# Designing an antibody against an AlpA family regulator

The target is a bacterial transcriptional regulator of the AlpA family, possibly just one domain of it.

Target sequence: MKYKNTFDEEDRLLKTSDITQIIGLTQKTVHTMIVANNFPPPDWVNPDNSYKYWWKSTIYKYFNKKETLIS

The site combines a charged loop near the N-terminus with an aromatic patch on and around the target's strands. The binder is an antibody Fv.

Starting design: VH: QVQLVQSGAEVKKPGSSVKVSCKASGYTFDNSYISWVRQAPGQGLEWIGGIDPSIDLENYNAKFQGRVTITVDKSTTTAYMELSSLRSEDTAVYFCARTNPNLGPGAMDVWGQGTTVTVSS VL: DIQMTQSPSSLSASVGDRVTITCKASQSIINFLAWYQQKPGKAPKFLIYAASYLQSGVPDRFSGSGSGTDFTLTISSLQPEDFATYFCQQQPYRRITFGQGTKLEIK

The predicted pose of the binder on its target:
């Protein structure tokens, strides 16, 4: 699926708690998906604390594609 | 060597358009986001927009809304930035830059040499 | 949009001096800040990512620190090749913004 966004003012790095608010899953569910390798690889890992971050656009691309496969 | 080589200087009249090219070499073109940044004489750096070649995802600075188009040609590993409805305040050096995800988001580790665009009546 | 404010706008210093440049973000960017060096007529050169991590090949006299909204770039012993304009850049938003720049001149 091609995601085209010419004026995405809000494309920002998201941590897992941000992602739960966007896709309506719990943090536990998101963590389980990450461990099971059923989640996009992080776009950035903070070198200070190893926390994982994703672009908002990465999350939308993945979950739009996954919704297609699930449904 | 990773390199970004840009097209040559342009002199333009107000109201016209300019299209600057940025030829990439020495790395896998689809793997890195390409940004465009400009610098007016004596001024700082201003991000214009960028593109992820792998998914054709474009992002733009709202300041340039409706006037800028960023594209890629994967077969020639070349990015383009077209700015329309040129004004005298668009006189600047225009750079392309590759982001390196290992250095964090938006980290522009390789830059083109710059393309001077002069807009004068 | 996140505004990045640098200070000072310019400064003069001598070879061997310790130089400190500051950058303030209008809202927290955690530690996701990059620094660039630009010499006249040249493209910017990447120096530091994530506030304090030096790019390969950057001399260790350069260091960065800070988190949240307040960040510093320090050159511990200024060399002749360090005359340049320095820019900070926020990293956590796709819509990239830079500080206005700090011009470092030889005294």

Numbering is sequential along each chain. H: and L: mark the binder's heavy and light chains, and target residues have no prefix. Every structure and outcome described here is computed rather than measured.

At the start, L:F32 and H:P105 share a patch formed by L13, W44, Y53 and W55. CDR-L3 runs along the charged loop, making backbone hydrogen bonds with D11 and L13, while L:N31 and L:Y53 hydrogen-bond to D48.

## H:L57Y + L:I96L

The variant H:L57Y + L:I96L is predicted to improve binding. In CDR-H2, H:L57 rests against N5, whereas the tyrosine has no consistent partner. Neither residue at L:96, in CDR-L3, holds a target contact. The contacts leave the gain unexplained, and both substitutions are carried forward.

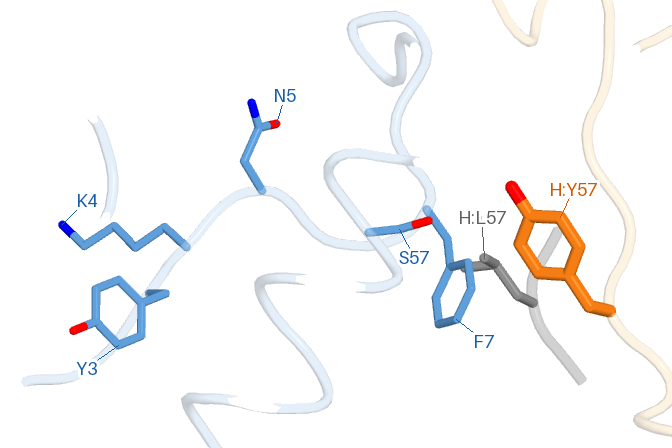
H:L57Y is shown with the old side chain in gray, the new one in orange, and target Y3, K4, N5, F7 and S57 in blue. Each close-up shows one of several predicted models, with close polar atoms joined by dashes; the text goes by what most predictions agree on, which may be fewer bonds.

## L:N31I + L:F32Q

L:N31I + L:F32Q ranks far lower than the best design so far. In CDR-L1, L:N31 hydrogen-bonds to N46 and D48, and L:F32 nestles among L13, W44, N46 and Y53. The variant cannot be placed reliably on the target. Isoleucine lacks the hydrogen-bonding amide and glutamine lacks the aromatic ring, so either loss could be responsible.

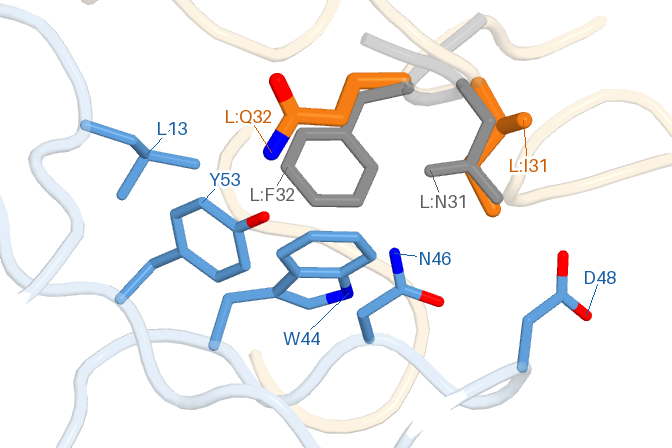
L:N31I + L:F32Q is shown with target L13, W44, N46, D48 and Y53.

## L:Q91E

With L:Q91E, the design comes out behind in the prediction. Glutamine and glutamate both just graze W55 from CDR-L3, and H:Y57 gains a contact with S57. An added negative charge may be unwelcome near an acidic target loop, though the contacts show no clear cause.

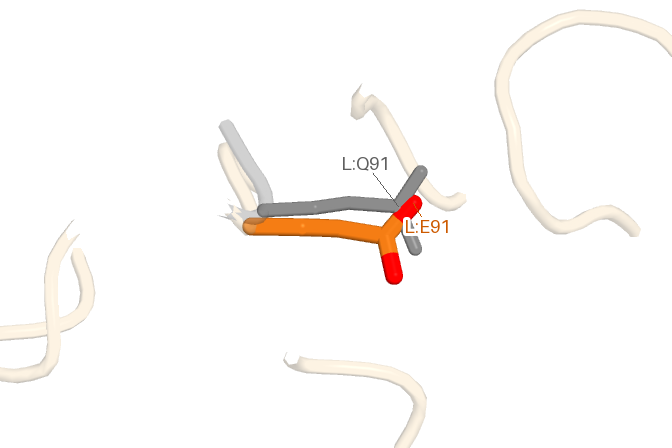
L:Q91E is shown with no target residue near enough to draw.

## L:F32Y + L:R94Y

By the model, L:F32Y + L:R94Y is much less likely to bind. L:R94 ordinarily pairs its backbone with D11, forms a salt bridge to it and leans on W55. Tyrosine cannot keep that salt bridge, while L:F32Y brings a hydroxyl into the aromatic patch. Either might explain why no convincing complex emerges.

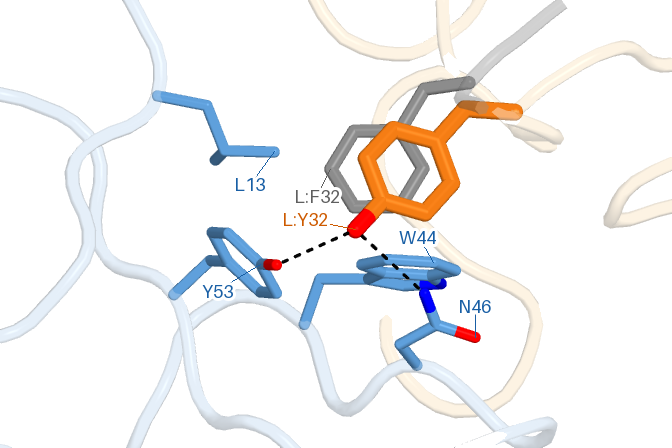
L:F32Y appears beside target L13, W44, N46 and Y53.

## H:P101I + L:I30N

H:P101I + L:I30N is predicted to impair binding severely. Beforehand, H:P101 in CDR-H3 only brushes W44, and L:I30 in CDR-L1 lies against Y53. Afterward the binder's placement is uncertain. Removing proline may loosen its loop, and asparagine is probably a poorer partner for the ring of Y53, but the effects cannot be separated.

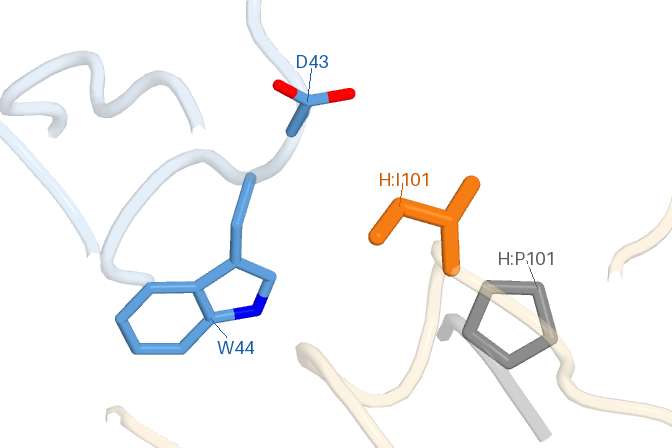
H:P101I is drawn with target D43 and W44.

## L:Y93S + L:R95P

The CDR-L3 pair L:Y93S + L:R95P falls far behind in the prediction. In the best design so far, L:Y93 lies along R12 and L:R95 forms a salt bridge with E9. The variant has no dependable pose. Proline removes the positive charge and restricts the backbone, which may distort the stretch that pairs with the target.

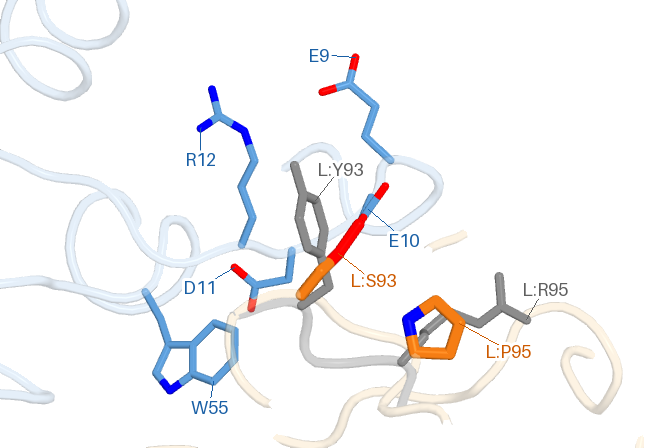
L:Y93S + L:R95P is shown with target E9, E10, D11, R12 and W55.

## H:P105L + L:R95H

H:P105L + L:R95H ranks much lower. The compact ring of H:P105 in CDR-H3 fits against L13, W44 and W55, where leucine may be too bulky. Histidine, shorter than arginine and mostly neutral, is unlikely to keep the salt bridge to E9. With no trustworthy pose for the variant, both explanations remain inferences.

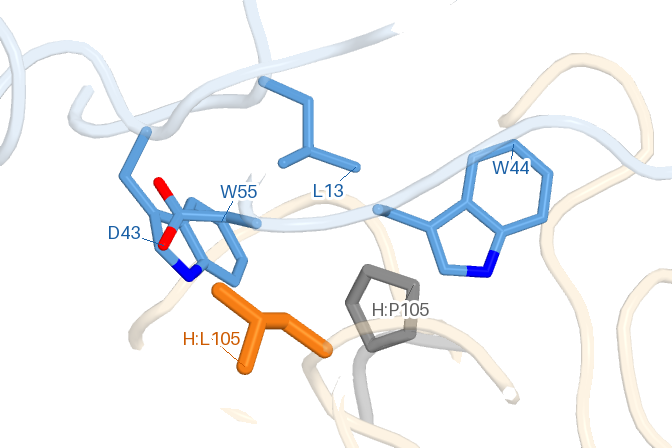
H:P105L appears with target L13, D43, W44 and W55.

## L:Y93S

On its own, L:Y93S is predicted to impair binding. The tyrosine's contact with R12 gives way to a serine that touches and hydrogen-bonds to E10, and L:Q27 gains a hydrogen bond to R12. These polar contacts apparently do not repay the loss of a broad side chain against the arginine.

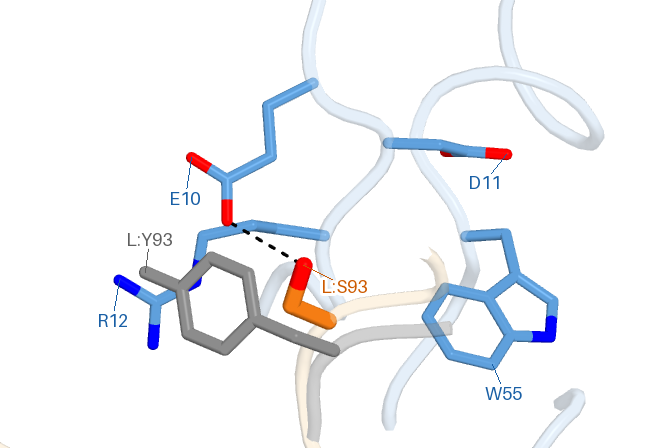
L:Y93S is drawn with target E10, D11, R12 and W55.

## H:Y57R

H:Y57R makes the design far less likely to bind, by the model. H:Y57 has no lasting target contact at this stage, yet with arginine the binder finds no reliable placement. The contacts do not explain this, although the tyrosine may help to shape CDR-H2.

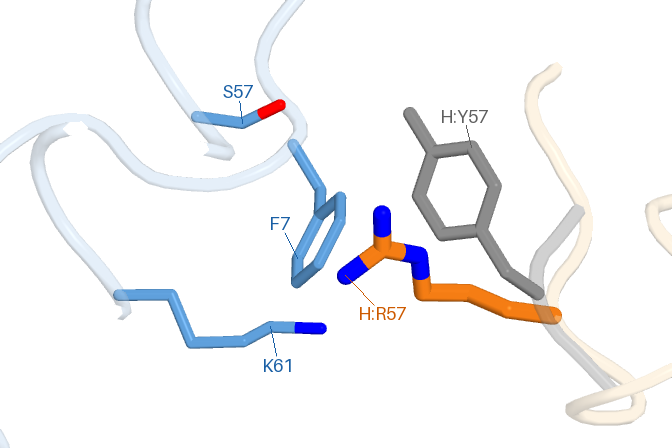
H:Y57R is shown in superimposed designs, with target F7, S57 and K61.

## L:P92I + L:Y93S

L:P92I + L:Y93S comes out ahead in the prediction. Isoleucine keeps the backbone hydrogen bond to L13, but rests on R12 where proline rested on L13. L:S93 again engages E10, and both L:Q27 and the backbone of L:S28 hydrogen-bond to R12, while L:R95 loses its packing against E9.

Since L:Y93S alone ranks lower, L:P92I makes the difference in this background, plausibly by restoring nonpolar cover for the long stem of R12. Both substitutions are carried forward.

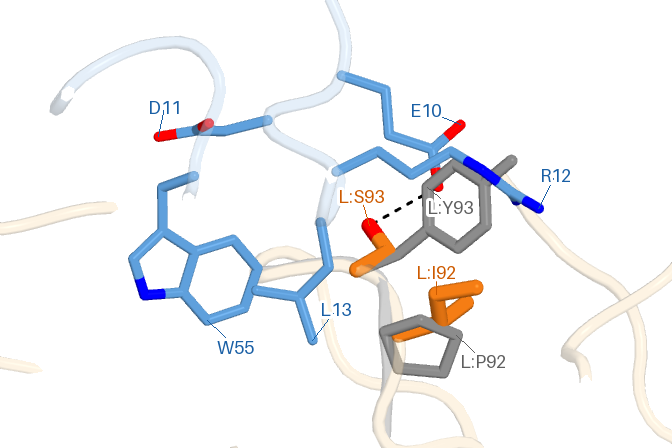
L:P92I + L:Y93S appears with target E10, D11, R12, L13 and W55.

## L:I92L

L:I92L ranks about level with the best design so far. Leucine preserves the backbone bond to L13, but the packing against R12 and the bond from L:S28 to R12 disappear. Those two contacts therefore seem dispensable, and the earlier gain may owe more to replacing proline with a less constrained aliphatic residue. L:I92 stays.

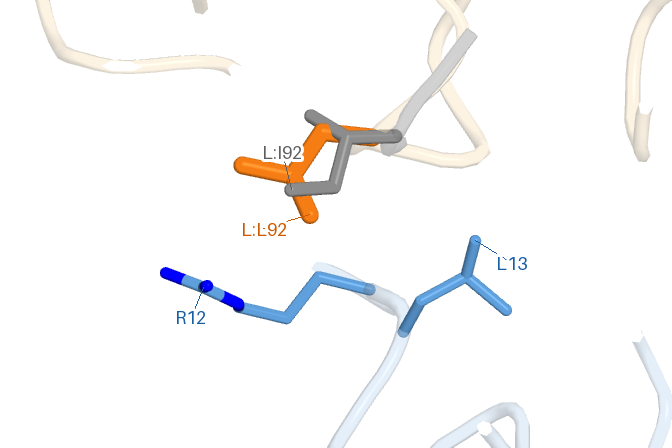
L:I92L is shown beside target R12 and L13.

## L:F32Y

Taken alone, L:F32Y is predicted to impair binding greatly. Phenylalanine sits among L13, W44, N46 and Y53, and one added hydroxyl leaves the binder without a credible pose. The pocket probably has no room for the oxygen, or no way to satisfy it once buried. This substitution could by itself account for the result of L:F32Y + L:R94Y.

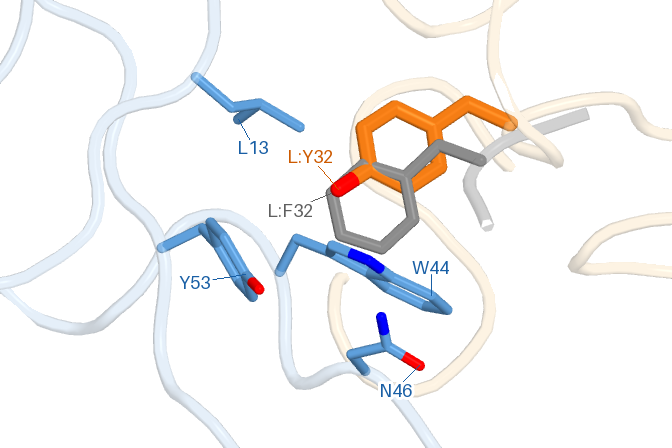
L:F32Y is drawn among target L13, W44, N46 and Y53.

## H:E58I

With H:E58I, the design is more likely to bind, by the model. The CDR-H2 glutamate has no stable partner, whereas isoleucine hydrogen-bonds to T6 through its backbone. Its neighbors join in: the H:D56 backbone bonds to T6, H:Y57 settles against T6, and framework residue H:Y60 bonds to the backbone of K2.

Because the new bonds at H:58 use the main chain, the side chain probably acts indirectly. A beta-branched residue favors an extended backbone, and losing a negative charge may ease the approach to the acidic loop. H:E58I is carried forward.

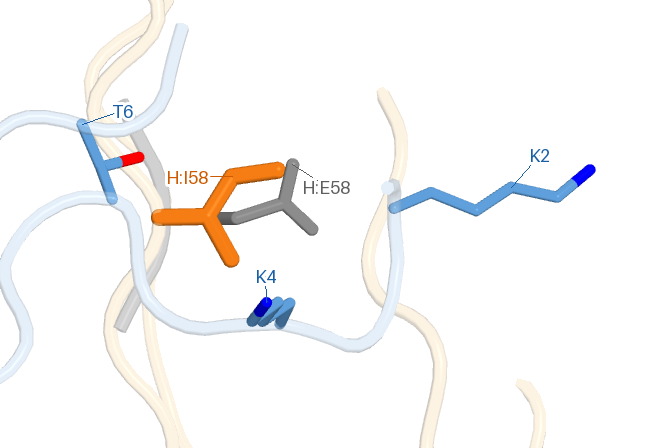
H:E58I is shown in superimposed designs, with target K2, K4 and T6.

## L:F32Y + L:I92R

L:F32Y + L:I92R ranks far lower. No reliable complex remains to compare with the fit of L:F32 in its pocket or of L:I92 against R12. Arginine might repel R12, but L:F32Y is already damaging alone, so little can be concluded about L:I92R.

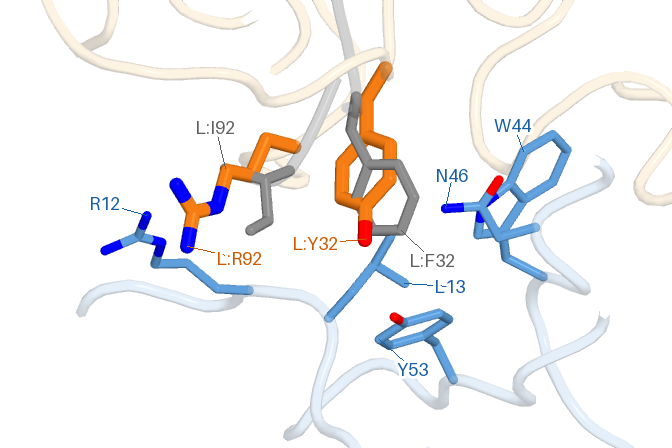
L:F32Y + L:I92R appears with target R12, L13, W44, N46 and Y53.

## H:Y57E + L:Y53Q

The prediction puts H:Y57E + L:Y53Q far behind. H:Y57 now lies against T6, F7 and D11 and hydrogen-bonds to D11. Glutamate keeps none of this, perhaps because D11 repels it, and the bonds from H:D56 and H:I58 to T6 vanish too.

In CDR-L2, glutamine retains the hydrogen bond to D48 but gives up the packing and hydrogen bond that L:Y53 makes with P47. A new backbone bond from H:P101 to W44 does not compensate. Both substitutions may contribute.

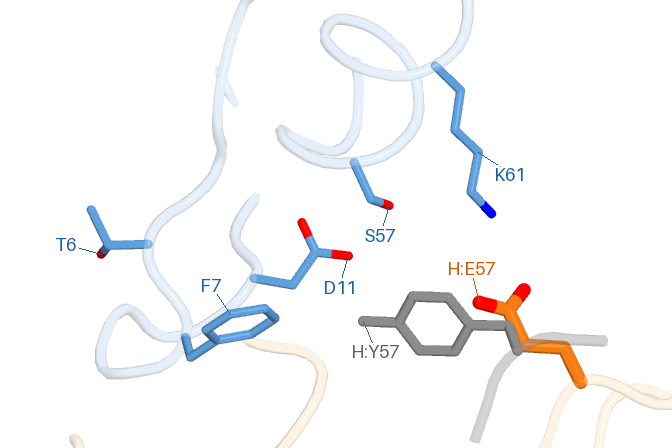
H:Y57E is drawn with target T6, F7, D11, S57 and K61.

## H:Y57H + L:I92Y

H:Y57H + L:I92Y is predicted to impair binding sharply. Histidine abandons T6, F7 and D11 and merely skims S57, while H:D56 and H:I58 lose their bonds to T6. Tyrosine at L:92 keeps the contacts with R12 and L13. This pattern points toward the heavy-chain substitution, though no variant isolates it.

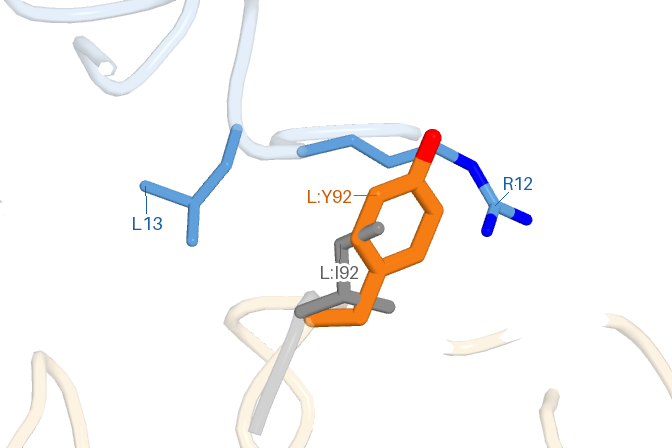
L:I92Y is shown next to target R12 and L13.

## L:F32S

L:F32S ranks lower than the best design so far. Serine reaches only W44, losing L13, N46 and Y53, and the binder shifts. L:I92 gains contact with L13, but the hold of CDR-H2 on T6 loosens. The phenylalanine thus seems to position the whole Fv as well as fill its own pocket.

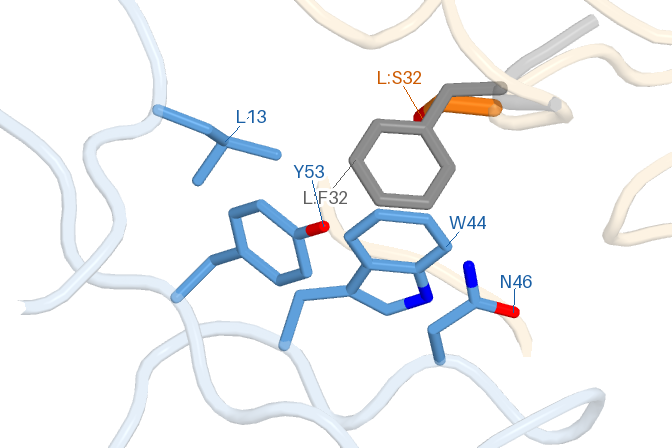
L:F32S appears among target L13, W44, N46 and Y53.

## H:I58E + L:Q55A

By the model, H:I58E + L:Q55A is less likely to bind. Restoring glutamate removes the backbone bonds to T6, along with the contacts that its neighbors had gained with T6 and K2. Neither residue at L:55, in CDR-L2, engages the target consistently. The reversal mirrors H:E58I and is the likelier cause.

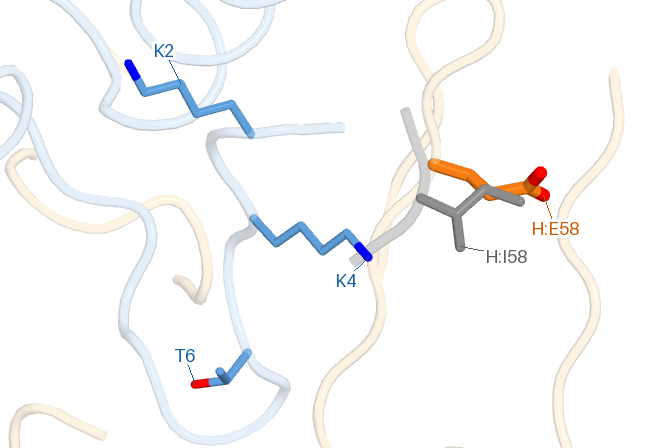
H:I58E is drawn with target K2, K4 and T6.

## H:L57Y + H:E58I + L:P92I + L:Y93S + L:I96L

The best design overall carries these five substitutions. It ranks far higher than the starting design, although its interface is predicted with only moderate confidence.

Final design: VH: QVQLVQSGAEVKKPGSSVKVSCKASGYTFDNSYISWVRQAPGQGLEWIGGIDPSIDYINYNAKFQGRVTITVDKSTTTAYMELSSLRSEDTAVYFCARTNPNLGPGAMDVWGQGTTVTVSS VL: DIQMTQSPSSLSASVGDRVTITCKASQSIINFLAWYQQKPGKAPKFLIYAASYLQSGVPDRFSGSGSGTDFTLTISSLQPEDFATYFCQQQISRRLTFGQGTKLEIK

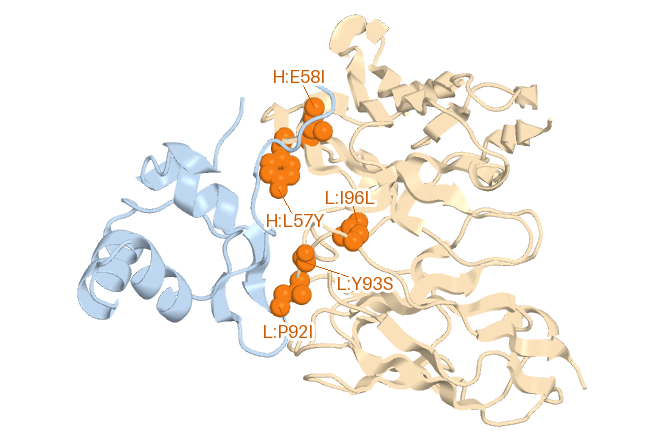
The whole final complex shows the target in pale blue, the binder in pale orange, and side chains that differ from the start as orange spheres.

## What this target wants from a binder

At the aromatic patch, the predictions favor phenylalanine at L:32 over both tyrosine and serine. Around it, they support keeping compact H:P105, nonpolar L:I30, hydrogen-bonding L:N31 and aromatic L:Y53, although these are changed only in pairs.

Along E10 to L13, they favor a CDR-L3 that pairs with the target backbone, with isoleucine or leucine at L:92 accompanying serine at L:93. L:R94 supplies a positive charge for D11, though its separate importance is untested. Near T6, they favor tyrosine at H:57 and isoleucine at H:58, which appears to let CDR-H2 form its own backbone pairing.

The predictions disfavor arginine at H:57, glutamate at H:58 or L:91, and serine at L:93 while L:92 remains proline. Pairs that replace H:Y57, H:P101 or L:R95 also rank far lower, so those positions call for caution.